# Designing a minibinder against an OsmC family protein

The target was an OsmC family protein from unclassified Mesosutterella.

Target sequence: MEITAQYVGNKRVEARCGRTGTELVFDQPAPEGLGESMNPVEGLLSALCGCMLTTAAYAAGSLGLDPKGASAALTCEMADGPRIASITAVISMPAGCCPAEKRGVIEKMVASCPVSRALSPEIRRDVRFLWI

Starting binder sequence: NRKKMAEELAKEVAPVLRAYAKMLKAMFPDLKVSAKSMIELAKEMYEDMDSDDLDEFLEQLKKYLSDEELNQ

Folding the sequences together gives this model.
Amino acid sequence: MEITAQYVGNKRVEARCGRTGTELVFDQPAPEGLGESMNPVEGLLSALCGCMLTTAAYAAGSLGLDPKGASAALTCEMADGPRIASITAVISMPAGCCPAEKRGVIEKMVASCPVSRALSPEIRRDVRFLWI
Amino acid sequence: NRKKMAEELAKEVAPVLRAYAKMLKAMFPDLKVSAKSMIELAKEMYEDMDSDDLDEFLEQLKKYLSDEELNQ
Repeated sequence: MEITAQYVGNKRVEARCGRTGTELVFDQPAPEGLGESMNPVEGLLSALCGCMLTTAAYAAGSLGLDPKGASAALTCEMADGPRIASITAVISMPAGCCPAEKRGVIEKMVASCPVSRALSPEIRRDVRFLWI
Repeated sequence: NRKKMAEELAKEVAPVLRAYAKMLKAMFPDLKVSAKSMIELAKEMYEDMDSDDLDEFLEQLKKYLSDEELNQ
């Protein structure tokens, strides 16, 4: 697995996945950048969203359930010693896909997704589930 | 009783840990996933559990996980 990236001016960075040839672009808000793409912190939160929902799909799938339509909303709080201090995640799961007694194990697995486990343990986490 | 409840939870959680291992192997095809690592993941998932209940749960969970099965 290889990711390469290049600074291309205007506070923009182009990253490429060696496996798929797909690209991500990191940017800064205007006037520092062009305001066209996520900044790197937003990119990190987006990757965490993807990991949590992918984990939800695998967890529910192992129980014979399909959580299609699940969504995630993440926010973070920055500390003065420039680091992420906290992450709040609200995960919306379709209630009809999962009986109530099976929800607990799915919730714990989602909260422990691989990307979440890679982040600093000093980051305070608040992960909430809405079964709608 | 504690042992019966721990066994019931272990039976519920083991398939989900196998799915987690399947997901990891999809992301990293050369990764070997160990039963020990899945036990440590389960410990993190249930870190707020009473420590005696957690110990019994993890002991029961070991009975449902094997390195061979996790790497199929």

All structures and effects described here were computed, and none came from a binding experiment.

## Helix 2 at the target's Arg117

Trial 1 was L41V+E44K. In the binder's second helix, Leu41 packed against target Arg117, and Glu44 formed a salt bridge with it. When the pair was introduced, predicted binding was essentially unchanged, so the starting design remained the parent sequence, the best so far. Both new side chains only grazed the arginine, and binder Met45 lost its backbone hydrogen bond to target Lys108. That even a charge reversal was tolerated suggested that the salt bridge contributed little.

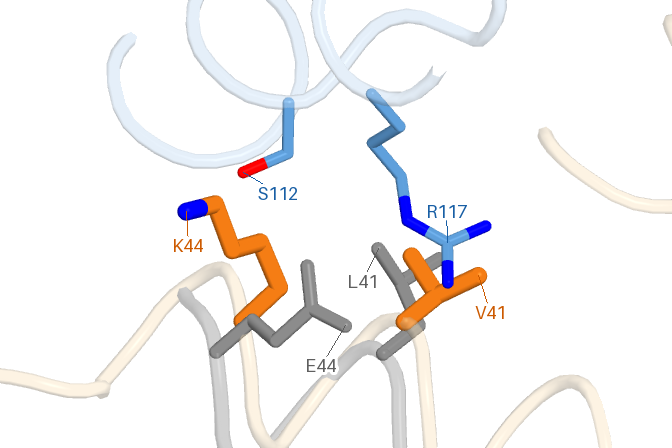
L41V+E44K beside target Ser112 and Arg117, with old side chains in gray, new ones in orange and target residues in blue. The close-ups each come from a single predicted structure, whose polar contacts are dashed; a bond that most other predictions lack is treated as absent in the text.

## The binding face of helix 1

Trial 2 made E12L+P15I in the first helix. Binder Glu12 lay against target Val105, while Pro15 scarcely reached target Ser62. Judged against the parent sequence, the variant's predicted hold was firmer, and both replacements were kept. Leu12 packed on target Leu63, Glu101 and Val105, Ile15 covered target Ser62 and Leu63, and binder Val16 also gained contact with that leucine. Burying more nonpolar surface probably helped, as may removing a proline from a helix, though the two replacements were not tested separately.

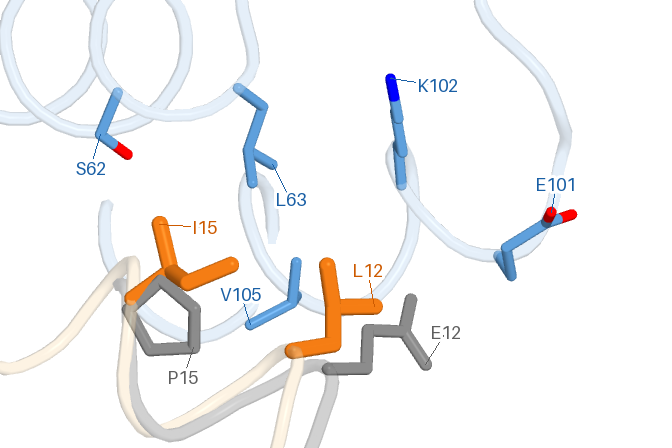
E12L+P15I among target Ser62, Leu63, Glu101, Lys102 and Val105.

Trial 3 was R2K+M27D. Binder Arg2 had no lasting target contact, and Met27 only brushed target Met1 and Thr54. Carrying both replacements, the binder formed a modelled interaction that roughly matched that of the parent sequence, which was retained. Neither Lys2 nor Asp27 held a steady contact, so little had apparently been at stake.

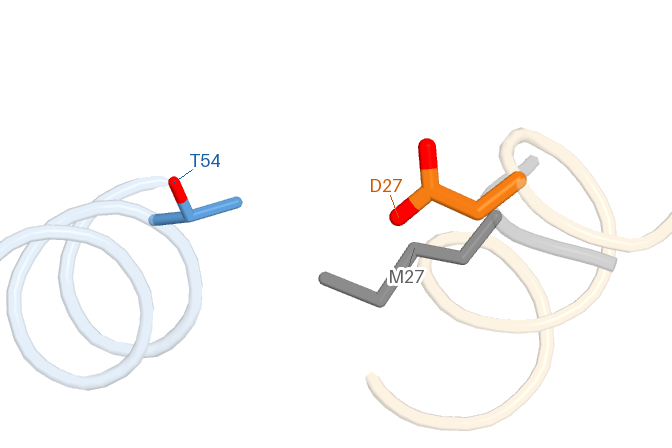
M27D near target Thr54.

Trial 4 combined Y20Q+L41A. Binder Tyr20 packed on target Met109 and Pro114 and hydrogen-bonded to the backbone of target Ser112, while Leu41 rested on target Arg117. With these replacements, predicted binding was greatly weakened, and the variant was dropped. Gln20 kept only the methionine contact, and Ala41 hardly reached the arginine. Tyrosine offers both a broad ring and a hydrogen-bonding tip, and losing them was the likelier cause, since reduced packing at position 41 had been tolerated in trial 1. A cost from alanine could not be excluded.

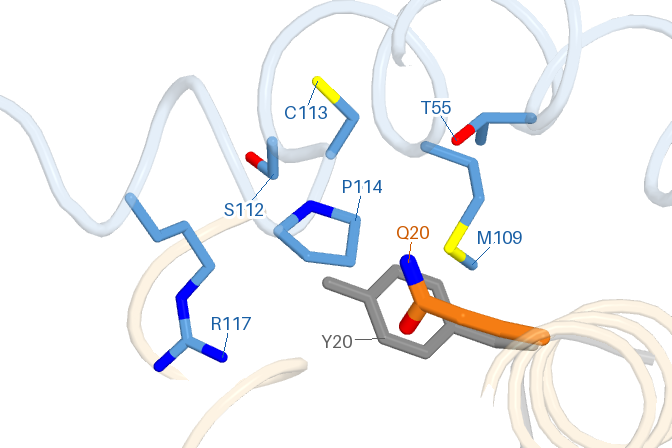
Y20Q with target Thr55, Met109, Ser112, Pro114 and Arg117.

Trial 5 introduced V13M+L17M+M27D+S37D. Binder Val13 packed on target Val105, Met27 grazed target Met1 and Thr54, and Leu17 and Ser37 made no steady contact. The variant was predicted to hold the target more firmly and became the parent sequence. Met13 stayed on target Val105, and Met17 now reached target Met109, while the two aspartates made little or no contact. Binder Leu12 lost its packing on target Leu63, and Glu44 lost its salt bridge. Methionine's long, flexible side chain may have extended the nonpolar interface at position 17, but the gain belonged to the four replacements as a group.

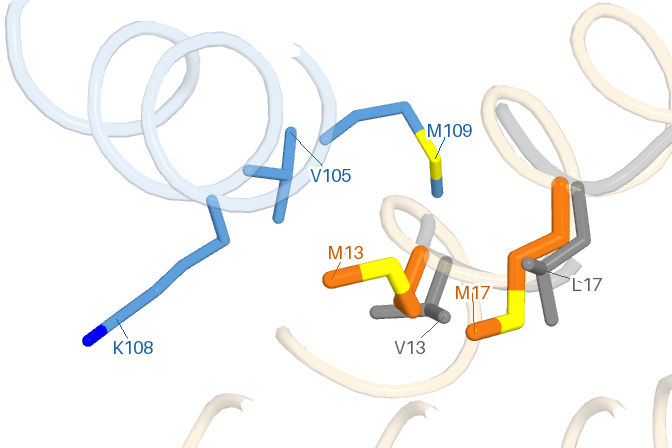
V13M+L17M beside target Val105, Lys108 and Met109.

## Both helices around the target's Lys108 and Met109

Trial 6 was M17I+Y46F. Binder Met17 packed on target Met109, and Tyr46, in helix 2, on target Lys108. The resulting interaction was computed to be weaker than that of the parent sequence, and the pair was discarded. Phe46 still lay against the lysine, but Ile17 made only glancing contact with the methionine. The shorter, branched isoleucine probably lacked the reach, although removing the tyrosine hydroxyl might also have mattered.

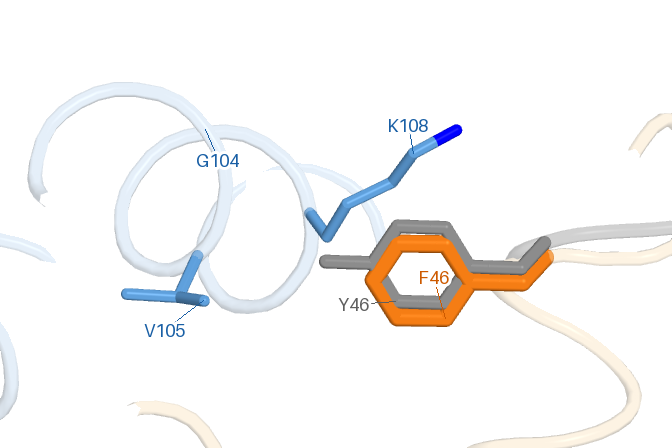
Y46F near target Gly104, Val105 and Lys108.

Trial 7 made L41I+M45S. Binder Leu41 touched target Arg117, while Met45 packed on target Lys108 and Met109 and hydrogen-bonded to the lysine through its backbone. When both were replaced, predicted binding stayed about the same, and so the parent sequence stood. Ile41 preserved the arginine contact, and binder Glu44 regained its salt bridge. Ser45 lost target Met109 but kept both lysine contacts and added a hydrogen bond to target Ser112. The polar gains may have offset the lost packing.

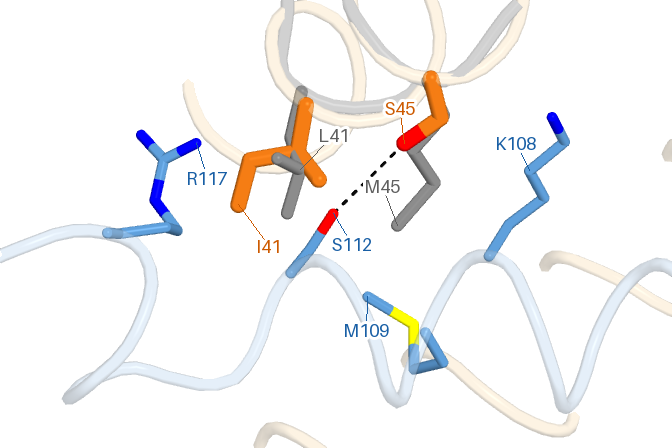
L41I+M45S with target Lys108, Met109, Ser112 and Arg117.

Trial 8 was V16W+L24Y. Binder Val16 sat among target Ala59, Leu63, Val105 and Met109, and Leu24 packed on target Pro114. Against the parent sequence, the predicted hold was far looser, and the variant was rejected. No reliable bound arrangement emerged, so the new contacts could not be read. A tryptophan would plausibly overfill a nonpolar hollow suited to valine, though the larger residue at position 24 could have contributed too.

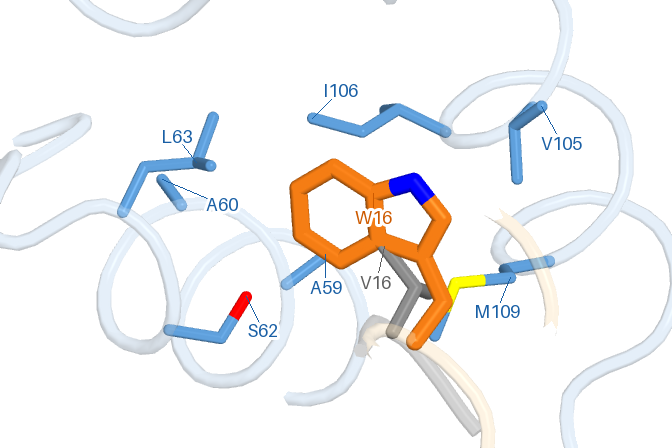
V16W among target Ala59, Leu63, Val105, Ile106 and Met109.

Trial 9 paired D27E+L41I. Binder Asp27 just brushed target Met1, and Leu41 packed on target Arg117. Carrying this pair, the binder was modelled to interact about as strongly as the parent sequence, which stayed in place. Glu27 grazed target Met1 and Thr54, and Ile41 kept the arginine contact. The salt bridge from binder Glu44 returned without a clear benefit, again suggesting a minor role.

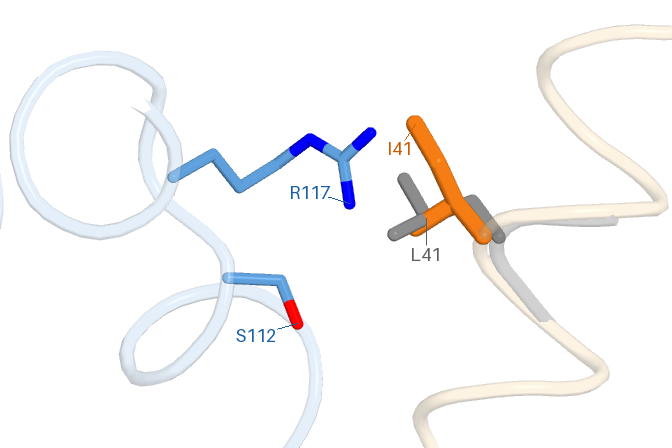
L41I beside target Ser112 and Arg117.

## The surface around the target's Thr55 and Tyr58

Trial 10 was M23Q+M45L. Binder Met23 packed on target Thr54, Thr55, Tyr58 and Pro114, while Met45 contacted target Lys108 and Met109. These replacements weakened predicted binding and were not kept. Gln23 retained the same neighbors and added a hydrogen bond to target Thr55, but binder Tyr20 lost the packing it had by then acquired on that threonine. Leu45 kept only the lysine contacts, while binder Met13 gained contact with target Met109. Burying an amide means stripping away its water, and the new hydrogen bond may not have repaid that cost. The effect of Leu45 was not isolated.

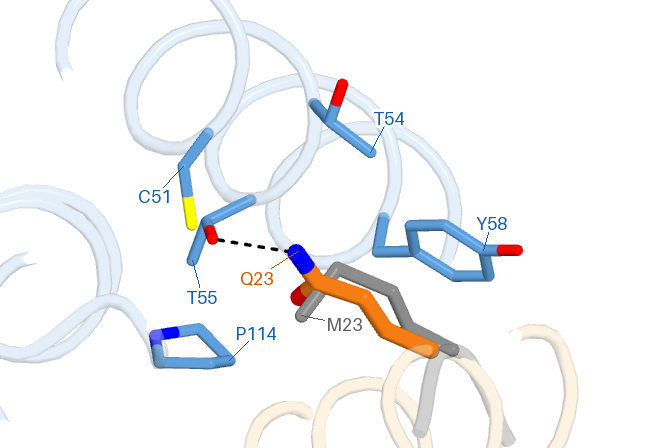
M23Q with target Cys51, Thr54, Thr55, Tyr58 and Pro114.

Trial 11 introduced A19P+M45S. Binder Ala19, within helix 1, rested on target Tyr58, and Met45 touched target Lys108 and Met109. The variant's computed hold was much looser than that of the parent sequence, and it was set aside. Pro19 packed on target Tyr58 and Ser62, and Ser45 made the same contacts as in trial 7. Because that serine had been tolerated before, proline was the probable cause. It lacks the backbone amide hydrogen that a helix needs and may have distorted the main binding helix.

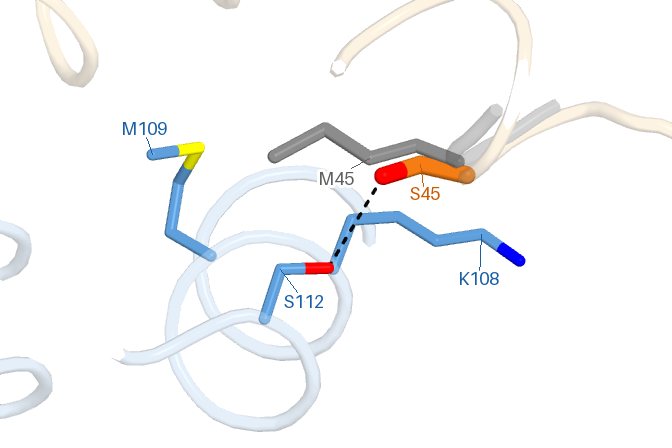
M45S beside target Lys108, Met109 and Ser112.

## The ends and flanks of helix 1

Trial 12 was R2K+A6S, near the binder's amino terminus, where neither Arg2 nor Ala6 touched the target steadily. With this pair, the binder was predicted to form a stronger interaction, and the variant became the parent sequence. Lys2 and Ser6 made no steady contact either, so the contacts did not explain the gain. R2K had been part of a neutral pair in trial 3, which hinted at A6S, but that was in a different background.

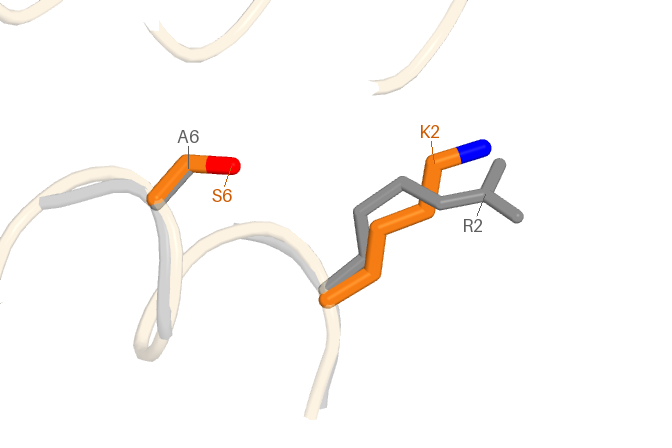
R2K+A6S, with no target residue close enough to be drawn.

Trial 13 made D27L+F28Q. Binder Asp27 grazed target Met1, and Phe28, in the loop after helix 1, packed against it. Introducing the pair weakened predicted binding, so the parent sequence was retained. Leu27 only skimmed the methionine, Gln28 had no steady contact, and binder Leu12 lost its packing on target Glu101. Since position 27 had accepted several side chains, losing the aromatic ring seemed the better explanation.

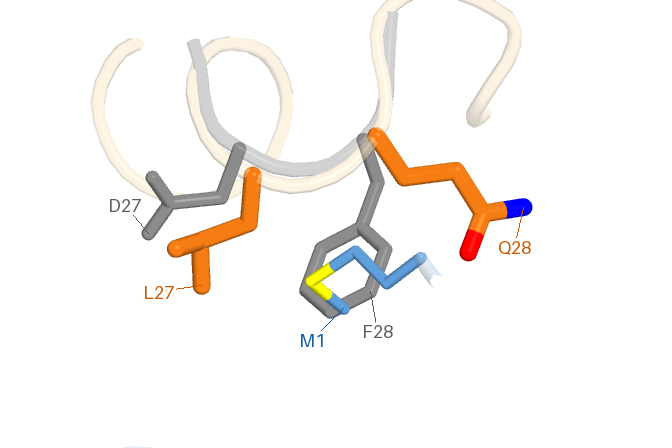
D27L+F28Q near target Met1.

Trial 14 was M17L+A26I. Binder Met17 packed on target Met109, and Ala26 scarcely touched target Tyr58. Compared with the parent sequence, the modelled hold was far looser, and the pair was discarded. Leu17 still packed on the methionine, and Ile26 now packed on the tyrosine. Binder Leu12 moved from target Glu101 to Lys102, and Tyr20 lost target Thr55. Extra bulk at position 26 may have nudged the helix out of place, though giving up Met17 could also have hurt.

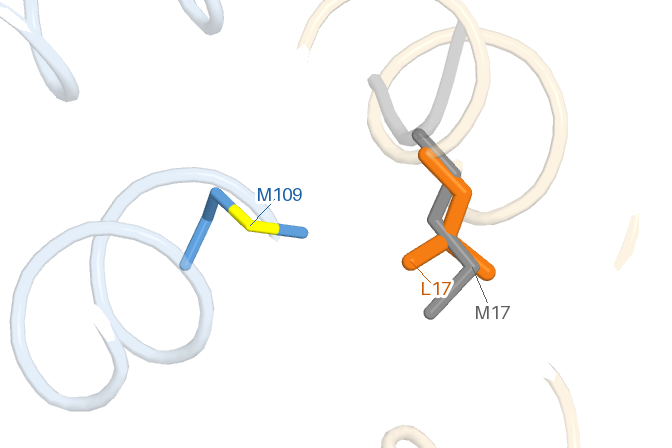
M17L beside target Met109.

Trial 15 combined I15Y+A26Y. Binder Ile15 covered target Ser62 and Leu63, while Ala26 lay at the fringe of target Tyr58. Carrying both tyrosines, the binder formed a much weaker predicted interaction, and neither was kept. Tyr15 touched only the leucine, Tyr26 gained no real packing, and binder Leu12 again shifted from target Glu101 to Lys102. The repeated shift was consistent with a larger residue at position 26 disturbing the helix, but a poor fit of Tyr15 was also possible.

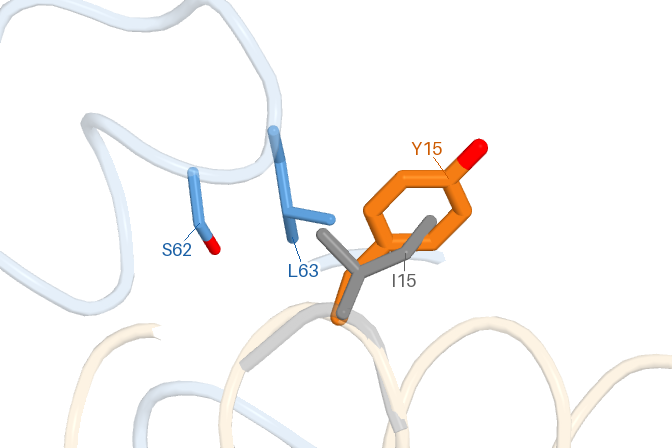
I15Y next to target Ser62 and Leu63.

## The center of the interface

Trial 16 was V16T+Y20E+F28Y+M45P. Binder Val16 occupied the hollow lined by target Ala59, Leu63, Val105 and Met109, and Tyr20 contacted target Thr55, Met109, Ser112 and Pro114. Binder Phe28 touched target Met1, and Met45 touched target Lys108 and Met109. When all four were replaced, predicted binding fell sharply, and the variant was rejected. The complex could not be modelled with confidence. A hydroxyl in the hollow, a charge in place of the tyrosine ring and a proline in helix 2 were all plausible causes that could not be separated.

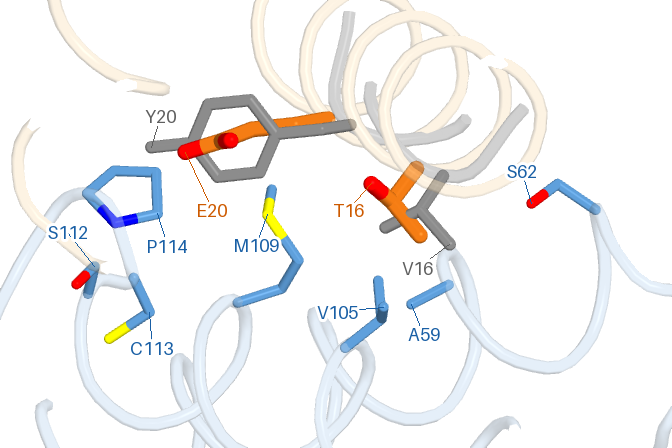
V16T+Y20E among target Ala59, Val105, Met109, Ser112 and Pro114.

Trial 17 made M23Q+E69V. Binder Met23 packed on target Thr54, Thr55, Tyr58 and Pro114, whereas Glu69, in helix 4, had no steady contact. Judged against the parent sequence, the predicted hold was looser, and the variant was dropped. Gln23 again hydrogen-bonded to target Thr55 but this time lost target Pro114. Binder Tyr20 lost target Thr55, Leu12 lost target Glu101, and Val69 stayed clear of the interface. Two declines with different partner replacements suggested that position 23 preferred methionine to glutamine.

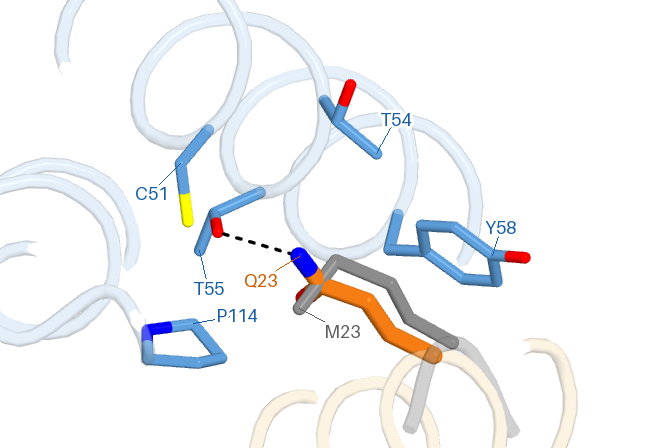
M23Q among target Cys51, Thr54, Thr55, Tyr58 and Pro114.

## What the predictions favored for this target

The best design came from trial 12 and carried R2K+A6S+E12L+V13M+P15I+L17M+M27D+S37D. It was predicted to bind far better than the starting design, with a confidently modelled interface.

Final binder sequence: NKKKMSEELAKLMAIVMRAYAKMLKADFPDLKVSAKDMIELAKEMYEDMDSDDLDEFLEQLKKYLSDEELNQ

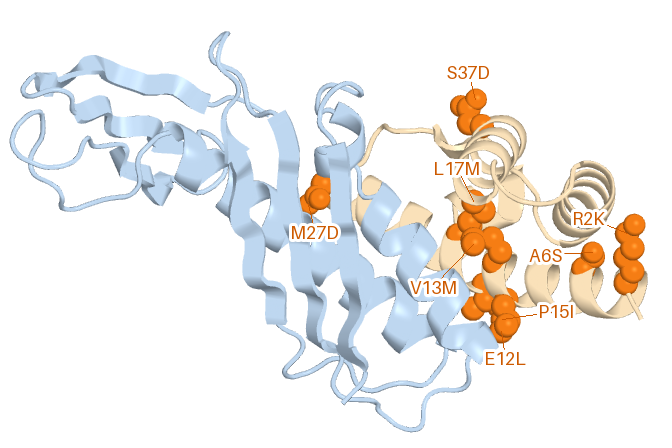
The final complex, with the target in pale blue, the binder in pale orange and side chains that differ from the start as orange spheres.

The predictions favored a largely nonpolar face on the binder's first helix. At its center were a compact Val16 in the hollow by target Ala59, Leu63, Val105 and Met109, an aromatic Tyr20 packing on target Pro114 and hydrogen-bonding to the target's Ser112 backbone, and a flexible Met23 against target Thr54, Thr55 and Tyr58. Aliphatic side chains at binder positions 12, 13 and 15 covered target Leu63 and Val105, while Met17 reached target Met109. Binder Leu24 on target Pro114 and Phe28 on target Met1 completed the face.

Helix 2 appeared more forgiving. Binder positions 41, 44 and 45 accepted several side chains near target Lys108 and Arg117, where Tyr46 also packed on the lysine, and the salt bridge seemed dispensable.

Predicted binding suffered in variants with proline at binder position 19 or 45, bulky residues at 15, 16, 24 or 26, or more polar replacements at 16, 20, 23 or 28. Every trial changed several residues, so these warnings remained inferences, best supported where they recurred, at positions 16, 20, 23 and 26.